Substitutions in a nanobody designed against phosphomethylpyrimidine kinase

The target was phosphomethylpyrimidine kinase from Nitrososphaerota, possibly a single domain of it.

Target sequence: MNLLTIGGSDPSSGAGIQSDIKAFAEFDAYGLTVITAITGQNTTSFGMIEPVSQKILQNQLESITADFKIDGIKIGMVYNSQIIKTLYKQLKK

Starting nanobody (numbered sequentially along the chain, as is the target): DVQLQASGGGSVQAGGSLRLSCVASQNILSFKAMGWYRQVPGSQRERVALIMDFLRAYAGSVEGRFTISRDNAKNSIYLQMNNLKPEDSAVYYCRALRSNAYWGQGTQVTVSS

The two are predicted to dock like this:
Amino acid sequence: MNLLTIGGSDPSSGAGIQSDIKAFAEFDAYGLTVITAITGQNTTSFGMIEPVSQKILQNQLESITADFKIDGIKIGMVYNSQIIKTLYKQLKK
Amino acid sequence: DVQLQASGGGSVQAGGSLRLSCVASQNILSFKAMGWYRQVPGSQRERVALIMDFLRAYAGSVEGRFTISRDNAKNSIYLQMNNLKPEDSAVYYCRALRSNAYWGQGTQVTVSS
Repeated sequence: MNLLTIGGSDPSSGAGIQSDIKAFAEFDAYGLTVITAITGQNTTSFGMIEPVSQKILQNQLESITADFKIDGIKIGMVYNSQIIKTLYKQLKK
Repeated sequence: DVQLQASGGGSVQAGGSLRLSCVASQNILSFKAMGWYRQVPGSQRERVALIMDFLRAYAGSVEGRFTISRDNAKNSIYLQMNNLKPEDSAVYYCRALRSNAYWGQGTQVTVSS
């Protein structure tokens, strides 16, 4: 079972794609990621957010969908309208 | 302290339906994910279904026949099992994940041909 999480990278692993990957593993699923933003976080504070470029977002989506049959998708935080449009266009296929 | 109470098991003939329930002692919105596992004697528990936010995913052997759902007001998840087969006979367990993983008590499902 291949499950995809689309969202921000939380370096503390308390949220974001890291938290999702741990949950997928705990439920015996192979976890896949598409990062929409890089964040600086820890358990008590939130620093910077950098949304990923359109180019690398599209490349991540293409790379994963070309190689894996996706059995489910979880969409987390989406940081701007361009990311939403790219996700819609690519996942509509 | 988290307690999960599974119920709704029983005996049914092949082609029949059952609905399993799992009631949590705490607000189920606090869990990252919840799901159903099953175990036949001598084998490991296997994932049947999981629910995480709007994501629902199923083992291939039950897809199209089983449906997991959640009722936040009742602190419960459910497993609707339709078109049951003898190979679906097992002890069914609910599971919840937060900082730790928790298991409920099993409920026996027996499907006779």

All structures and binding outcomes described here were computed, and none was measured.

The first variant carried A57Y in CDR2, where the binder's Ala57 had rested against target Met1. It was predicted to associate with the target far less readily than the starting design, and was dropped. No reliable bound structure emerged, possibly because a tyrosine ring needed more room than the alanine site offered.

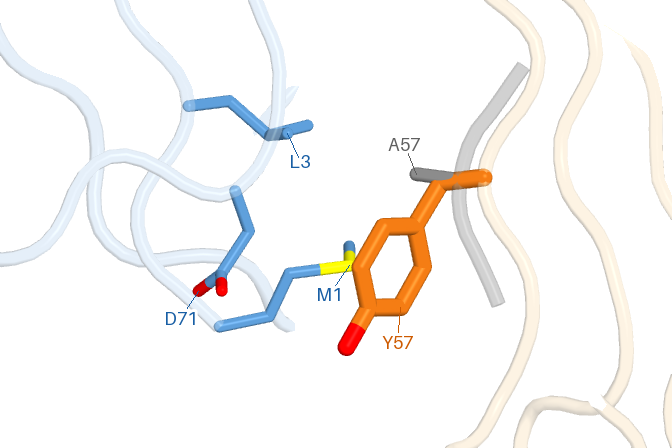
A57Y near target Met1, Leu3 and Asp71, with the old side chain in gray, the new one in orange and target residues in blue. Only one of the repeated predictions is pictured each time, with dashes for its possible hydrogen bonds; the description keeps to bonds found in a majority of the models.

Next, K32Q was examined in CDR1. Lys32 had hydrogen-bonded to target Ser19, formed a salt bridge with Asp20 and touched Ala23, while lying near the like charge of target Lys74. Predicted binding was essentially unaffected, and lysine was retained. Gln32 hydrogen-bonded to Ser19, including its backbone, and still touched Ala23, although the binder's Arg47 stopped packing against target Phe27. Relief of the repulsion from Lys74 may have offset the lost salt bridge.

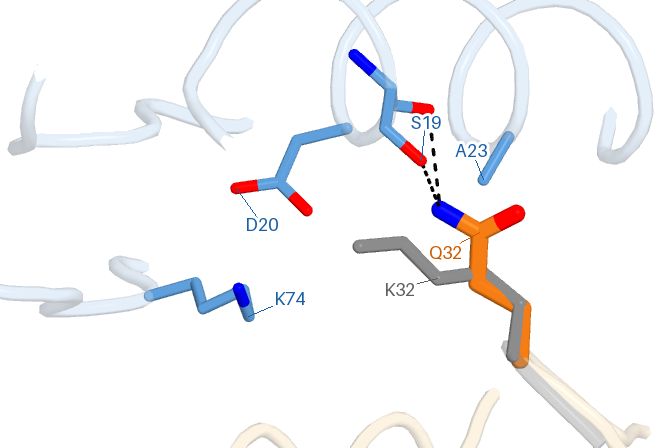
K32Q with target Ser19, Asp20, Ala23 and Lys74.

Within the binder's CDR1, G35R replaced a glycine that had only grazed target Phe27. The change was predicted to decrease affinity sharply and was discarded. The complex could not be modelled with confidence. A long, charged side chain probably crowded the space around Phe27 that glycine had left open.

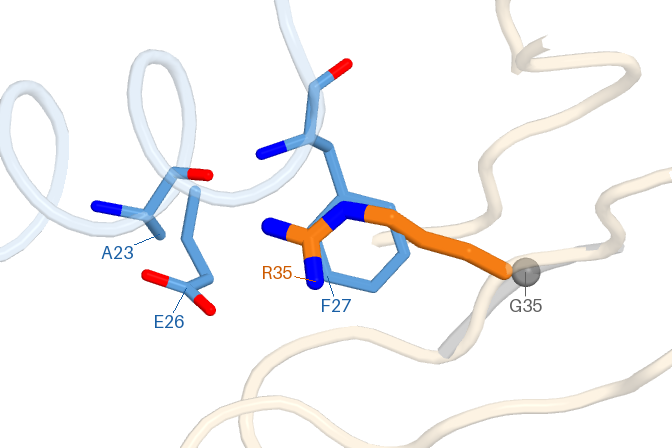
The G35R variant laid onto the earlier design's pose, with target Ala23, Glu26 and Phe27.

In CDR3, L97K replaced a leucine lying against Ala23, Glu26 and Phe27 of a target helix. The variant was expected to associate about as readily as the best design so far and was not adopted. Lys97 kept the contacts with Glu26 and Phe27 but not Ala23, and the binder's Lys32 lost its hydrogen bond to target Ser19. The hydrocarbon stem of lysine apparently stood in for leucine, but no salt bridge with Glu26 formed.

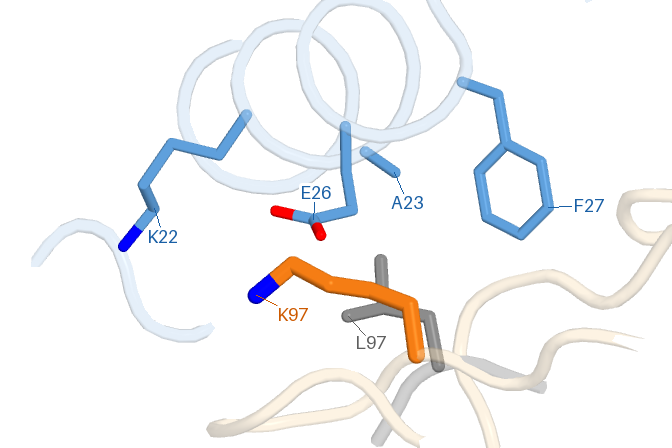
L97K with target Lys22, Ala23, Glu26 and Phe27.

L50Y was then examined in CDR2, where Leu50 had packed against target Phe27. Predicted binding was greatly diminished, so leucine stayed. The variant had no dependable binding pose, which suggested that the larger, rigid tyrosine fitted poorly beside the target's ring.

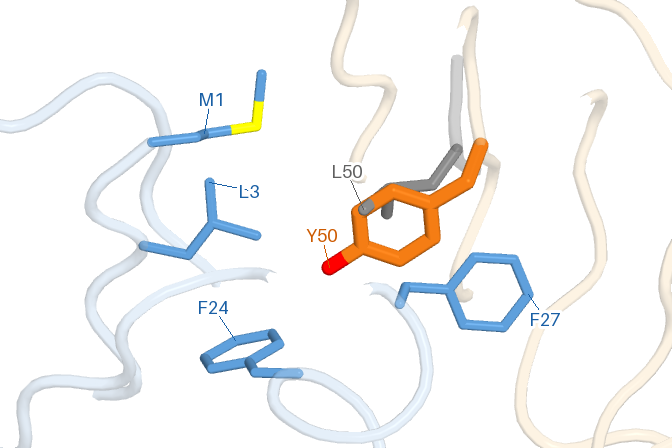
L50Y with target Met1, Leu3, Phe24 and Phe27.

The A59T substitution altered a CDR2 residue that had made only marginal contact with target Met1. It increased the binder's predicted affinity and was carried forward. Thr59 was just as peripheral as the alanine. Elsewhere, the binder's Leu50 gained contact with target Leu3, while its Arg95 and Ala101 stopped packing against target Glu26. The binder may have settled a little differently, but the contacts did not clearly explain the gain.

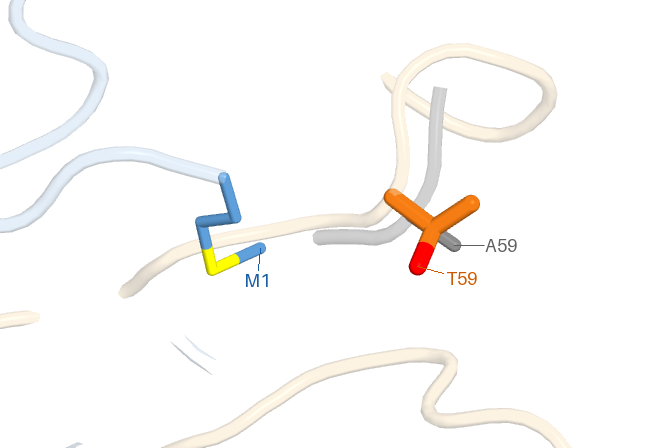
A59T beside target Met1.

The next variant combined G35H in CDR1 with R95L in CDR3. Gly35 had just reached target Phe27, whereas Arg95 had packed against it and held target Glu26 through a salt bridge and a backbone hydrogen bond. The variant was predicted to associate far less readily than the best design so far and was rejected. No credible complex was obtained. Histidine may have crowded Phe27, and leucine could not supply arginine's polar bonds, but the effects could not be separated.

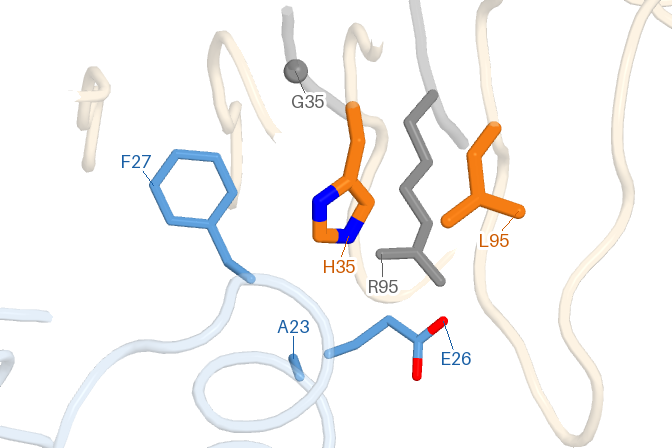
G35H and R95L with target Ala23, Glu26 and Phe27.

L50W and L55F were examined together in CDR2. Leu50 had been in contact with target Leu3 and Phe27, and Leu55 with target Phe24 and Gly72. Binding was predicted to be much diminished, and the pair was set aside. The model found no convincing placement for the binder. Tryptophan may have been too bulky at position 50, as tyrosine had seemed to be, although this variant alone could not assign the loss.

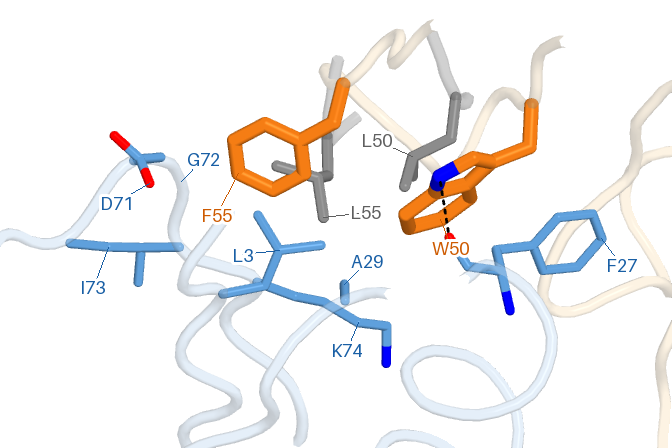
L50W and L55F with target residues including Leu3, Phe27, Gly72 and Lys74.

L55F was then made alone, again replacing the leucine against target Phe24 and Gly72. The change increased predicted affinity and joined A59T in the best design so far. Phe55 kept those contacts and extended across Leu3, Ile73 and Lys74 on the target's strands. The binder's Met52 gained target Ala23, and its Ala57 gained target Leu3 as Leu50 lost it. The broad ring probably covered this largely nonpolar patch more fully than leucine. The result also pointed to Trp50 as the source of the preceding loss.

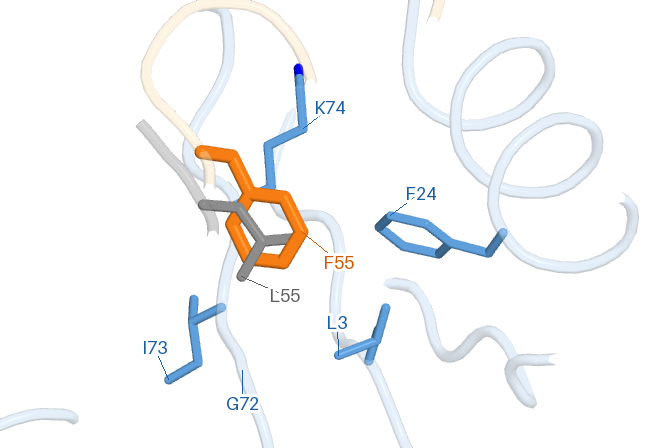
L55F with target Leu3, Phe24, Gly72, Ile73 and Lys74.

With Phe55 in place, L50Y was revisited, replacing a leucine that now touched only target Phe27. The variant was predicted to associate far less readily than the best design so far and was not kept. Again the bound structure was uncertain, so the new ring at position 55 had apparently made no room for one at position 50.

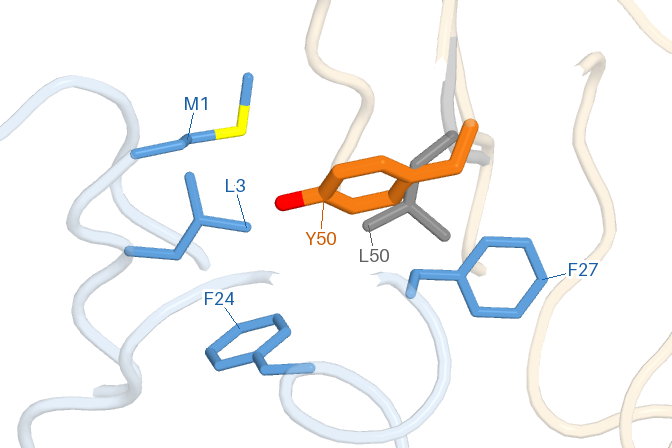
The L50Y variant laid onto the earlier design's pose, with target Met1, Leu3, Phe24 and Phe27.

L50I was examined at the same site facing target Phe27. Modelled binding was about the same, and leucine was retained. Ile50 preserved the Phe27 contact. Since isoleucine matches leucine in size and hydrophobicity, these properties seemed to matter more than where the side chain branched.

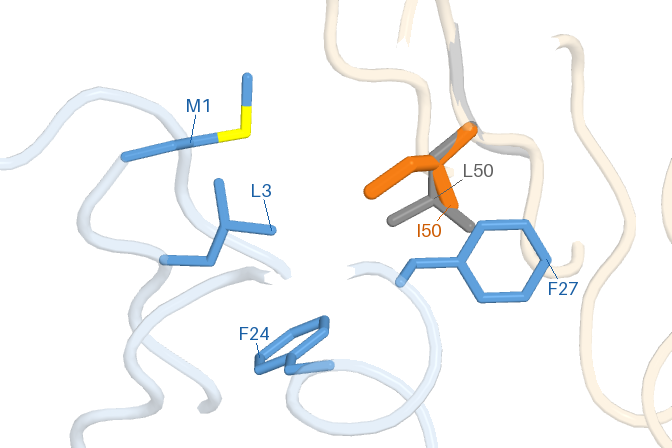
L50I with target Met1, Leu3, Phe24 and Phe27.

Within the binder, D53S in CDR2 was paired with R95Y in CDR3. Asp53, initially salt-bridged to target Lys74, by now scarcely reached it, while Arg95 still bonded to target Glu26 and touched Phe27. The changes greatly decreased predicted affinity and were discarded. No trustworthy pose resulted. Removal of the positive charge beside Glu26 was a plausible cause, but a contribution from Ser53 could not be excluded.

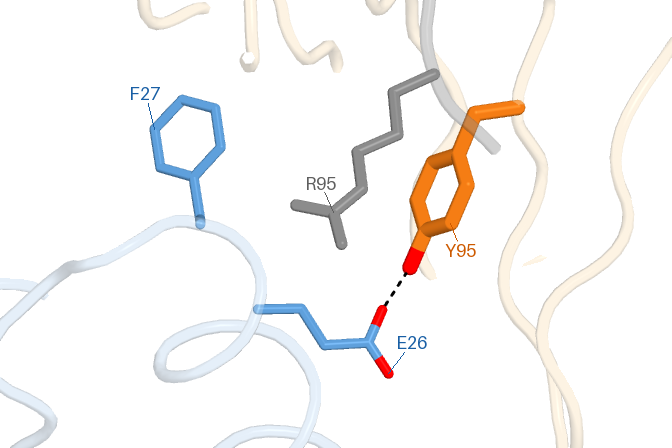
R95Y with target Glu26 and Phe27.

Another variant joined F54D in CDR2 to R95K. Phe54 had made no consistent target contact, and Arg95 had engaged target Glu26 and Phe27 as before. This variant was predicted to associate more readily than the best design so far, and both substitutions were carried forward. Lys95 kept the salt bridge, the backbone hydrogen bond and the Phe27 contact, and also packed against Glu26. Asp54 made no lasting contact. Lysine may have fitted the helix more closely, or removing an unused hydrophobic ring may have helped, but neither was tested alone.

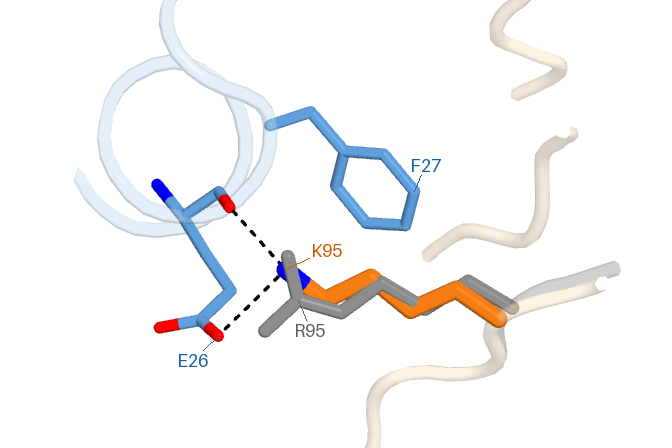
R95K with target Glu26 and Phe27.

L50Y was examined in this updated background, where Leu50 still lay against target Phe27. Predicted binding was strongly diminished, and the substitution was dropped. This time a pose was obtained, with Tyr50 touching target Leu3 and Phe27 and the binder's Asp53 forming a salt bridge to target Lys74. These added contacts did not account for the loss, which may have reflected strain from accommodating the ring.

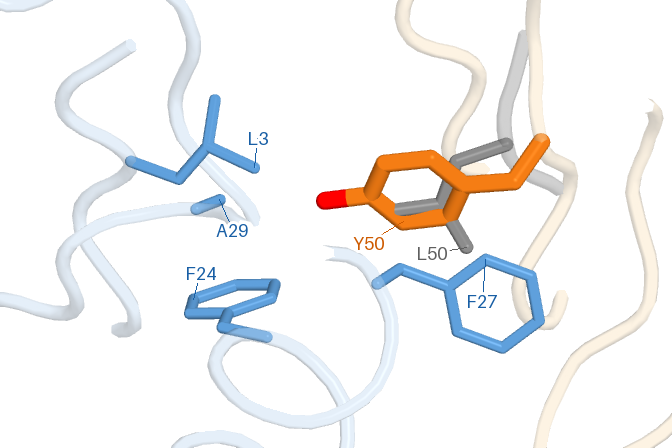
L50Y with target Leu3, Phe24, Phe27 and Ala29.

The R56N substitution changed a CDR2 residue with no persistent target contact. It did not appreciably alter predicted affinity and was not adopted. Asn56 likewise stayed clear of the target, although the neighbouring Ala57 regained contact with target Met1. This position probably contributed little to the interface.

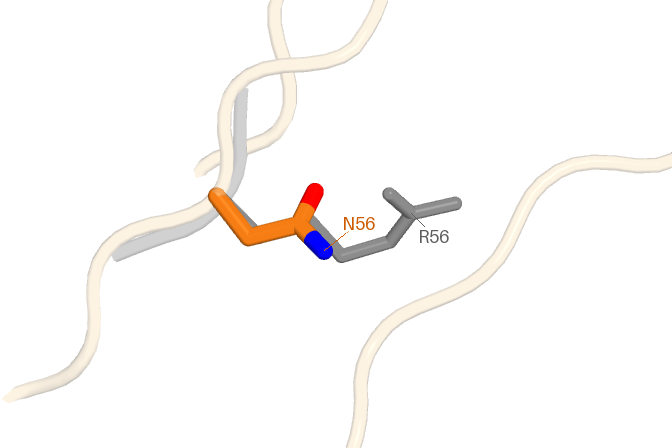
R56N, with no target residue close enough to be drawn.

In CDR2, F55E replaced the ring spanning target Leu3, Phe24, Gly72, Ile73 and Lys74. The variant was expected to associate far less readily than the best design so far, so phenylalanine stayed. Glu55 touched only Ile73, and the binder's Met52 lost target Ala23. The binder's Asp53 gained a salt bridge to target Lys74 and its Ala57 reached target Met1, evidently without compensating. A carboxylate, which is costly to strip of water, was probably ill suited to this patch despite the nearby lysine.

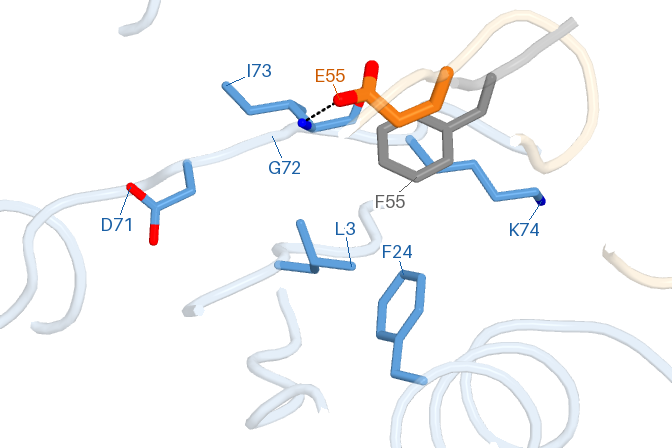
F55E with target residues including Leu3, Phe24, Ile73 and Lys74.

A33F in CDR1 and L50F in CDR2 were examined together, both replacing residues that had lain against target Phe27. Predicted binding was greatly diminished, and neither was kept. Phe33 contacted target Ala23 and Glu26 instead of Phe27, while Phe50 touched target Leu3, Phe24 and Phe27. In the binder's framework, Tyr37 exchanged its hydrogen bond to target Asp28 for one to the Glu26 backbone, and Arg47 lost its bond to the Phe27 backbone. The binder's Met52 also left target Asp20. The added bulk probably displaced the binder, though neither ring could be singled out.

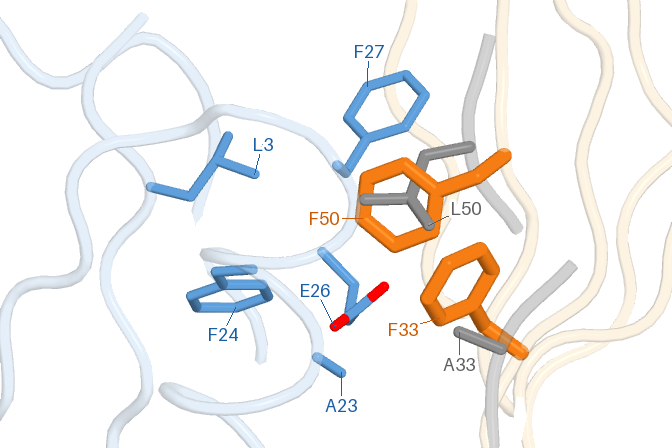
A33F and L50F with target Leu3, Ala23, Phe24, Glu26 and Phe27.

The best design overall carried F54D, L55F, A59T and R95K. It was predicted to bind far better than the starting nanobody, with moderate confidence in the modelled interface.

Final sequence: DVQLQASGGGSVQAGGSLRLSCVASQNILSFKAMGWYRQVPGSQRERVALIMDDFRAYTGSVEGRFTISRDNAKNSIYLQMNNLKPEDSAVYYCKALRSNAYWGQGTQVTVSS

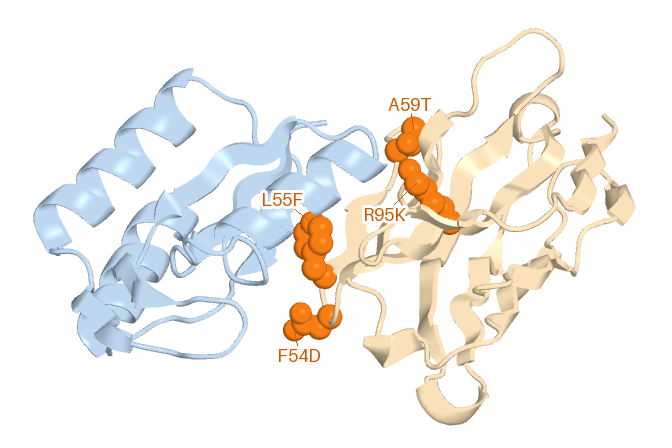
The whole final complex, with the target in pale blue, the binder in pale orange and side chains that differ from the start as orange spheres.

Overall, the predictions favored a close fit around target Phe27, which was surrounded by the binder's Ala33, Tyr37, Arg47, Leu50, Lys95 and Leu97. Position 50 suited leucine or isoleucine, and every variant with an aromatic residue there fared much worse. Glycine at 35 and alanine at 33 and 57 appeared best left small, although position 33 was never changed alone. The clearest place for an aromatic ring was position 55, where phenylalanine covered the patch from target Leu3 and Phe24 to Gly72, Ile73 and Lys74, next to the binder's Met52.

Among polar contacts, the predictions favored lysine or arginine at binder position 95, facing target Glu26, though this rested on paired substitutions. Framework Tyr37 and Arg47, never varied, supplied hydrogen bonds around target Phe27 and Asp28. Position 32 accepted lysine or glutamine against target Ser19, and position 97 accepted leucine or lysine. Thr59 was favored for unclear reasons, and Asp54 only in company with Lys95. The changes to avoid, by these predictions, were extra bulk around target Phe27 or at binder position 57, a negative charge at 55 and, less certainly, loss of the positive charge at 95.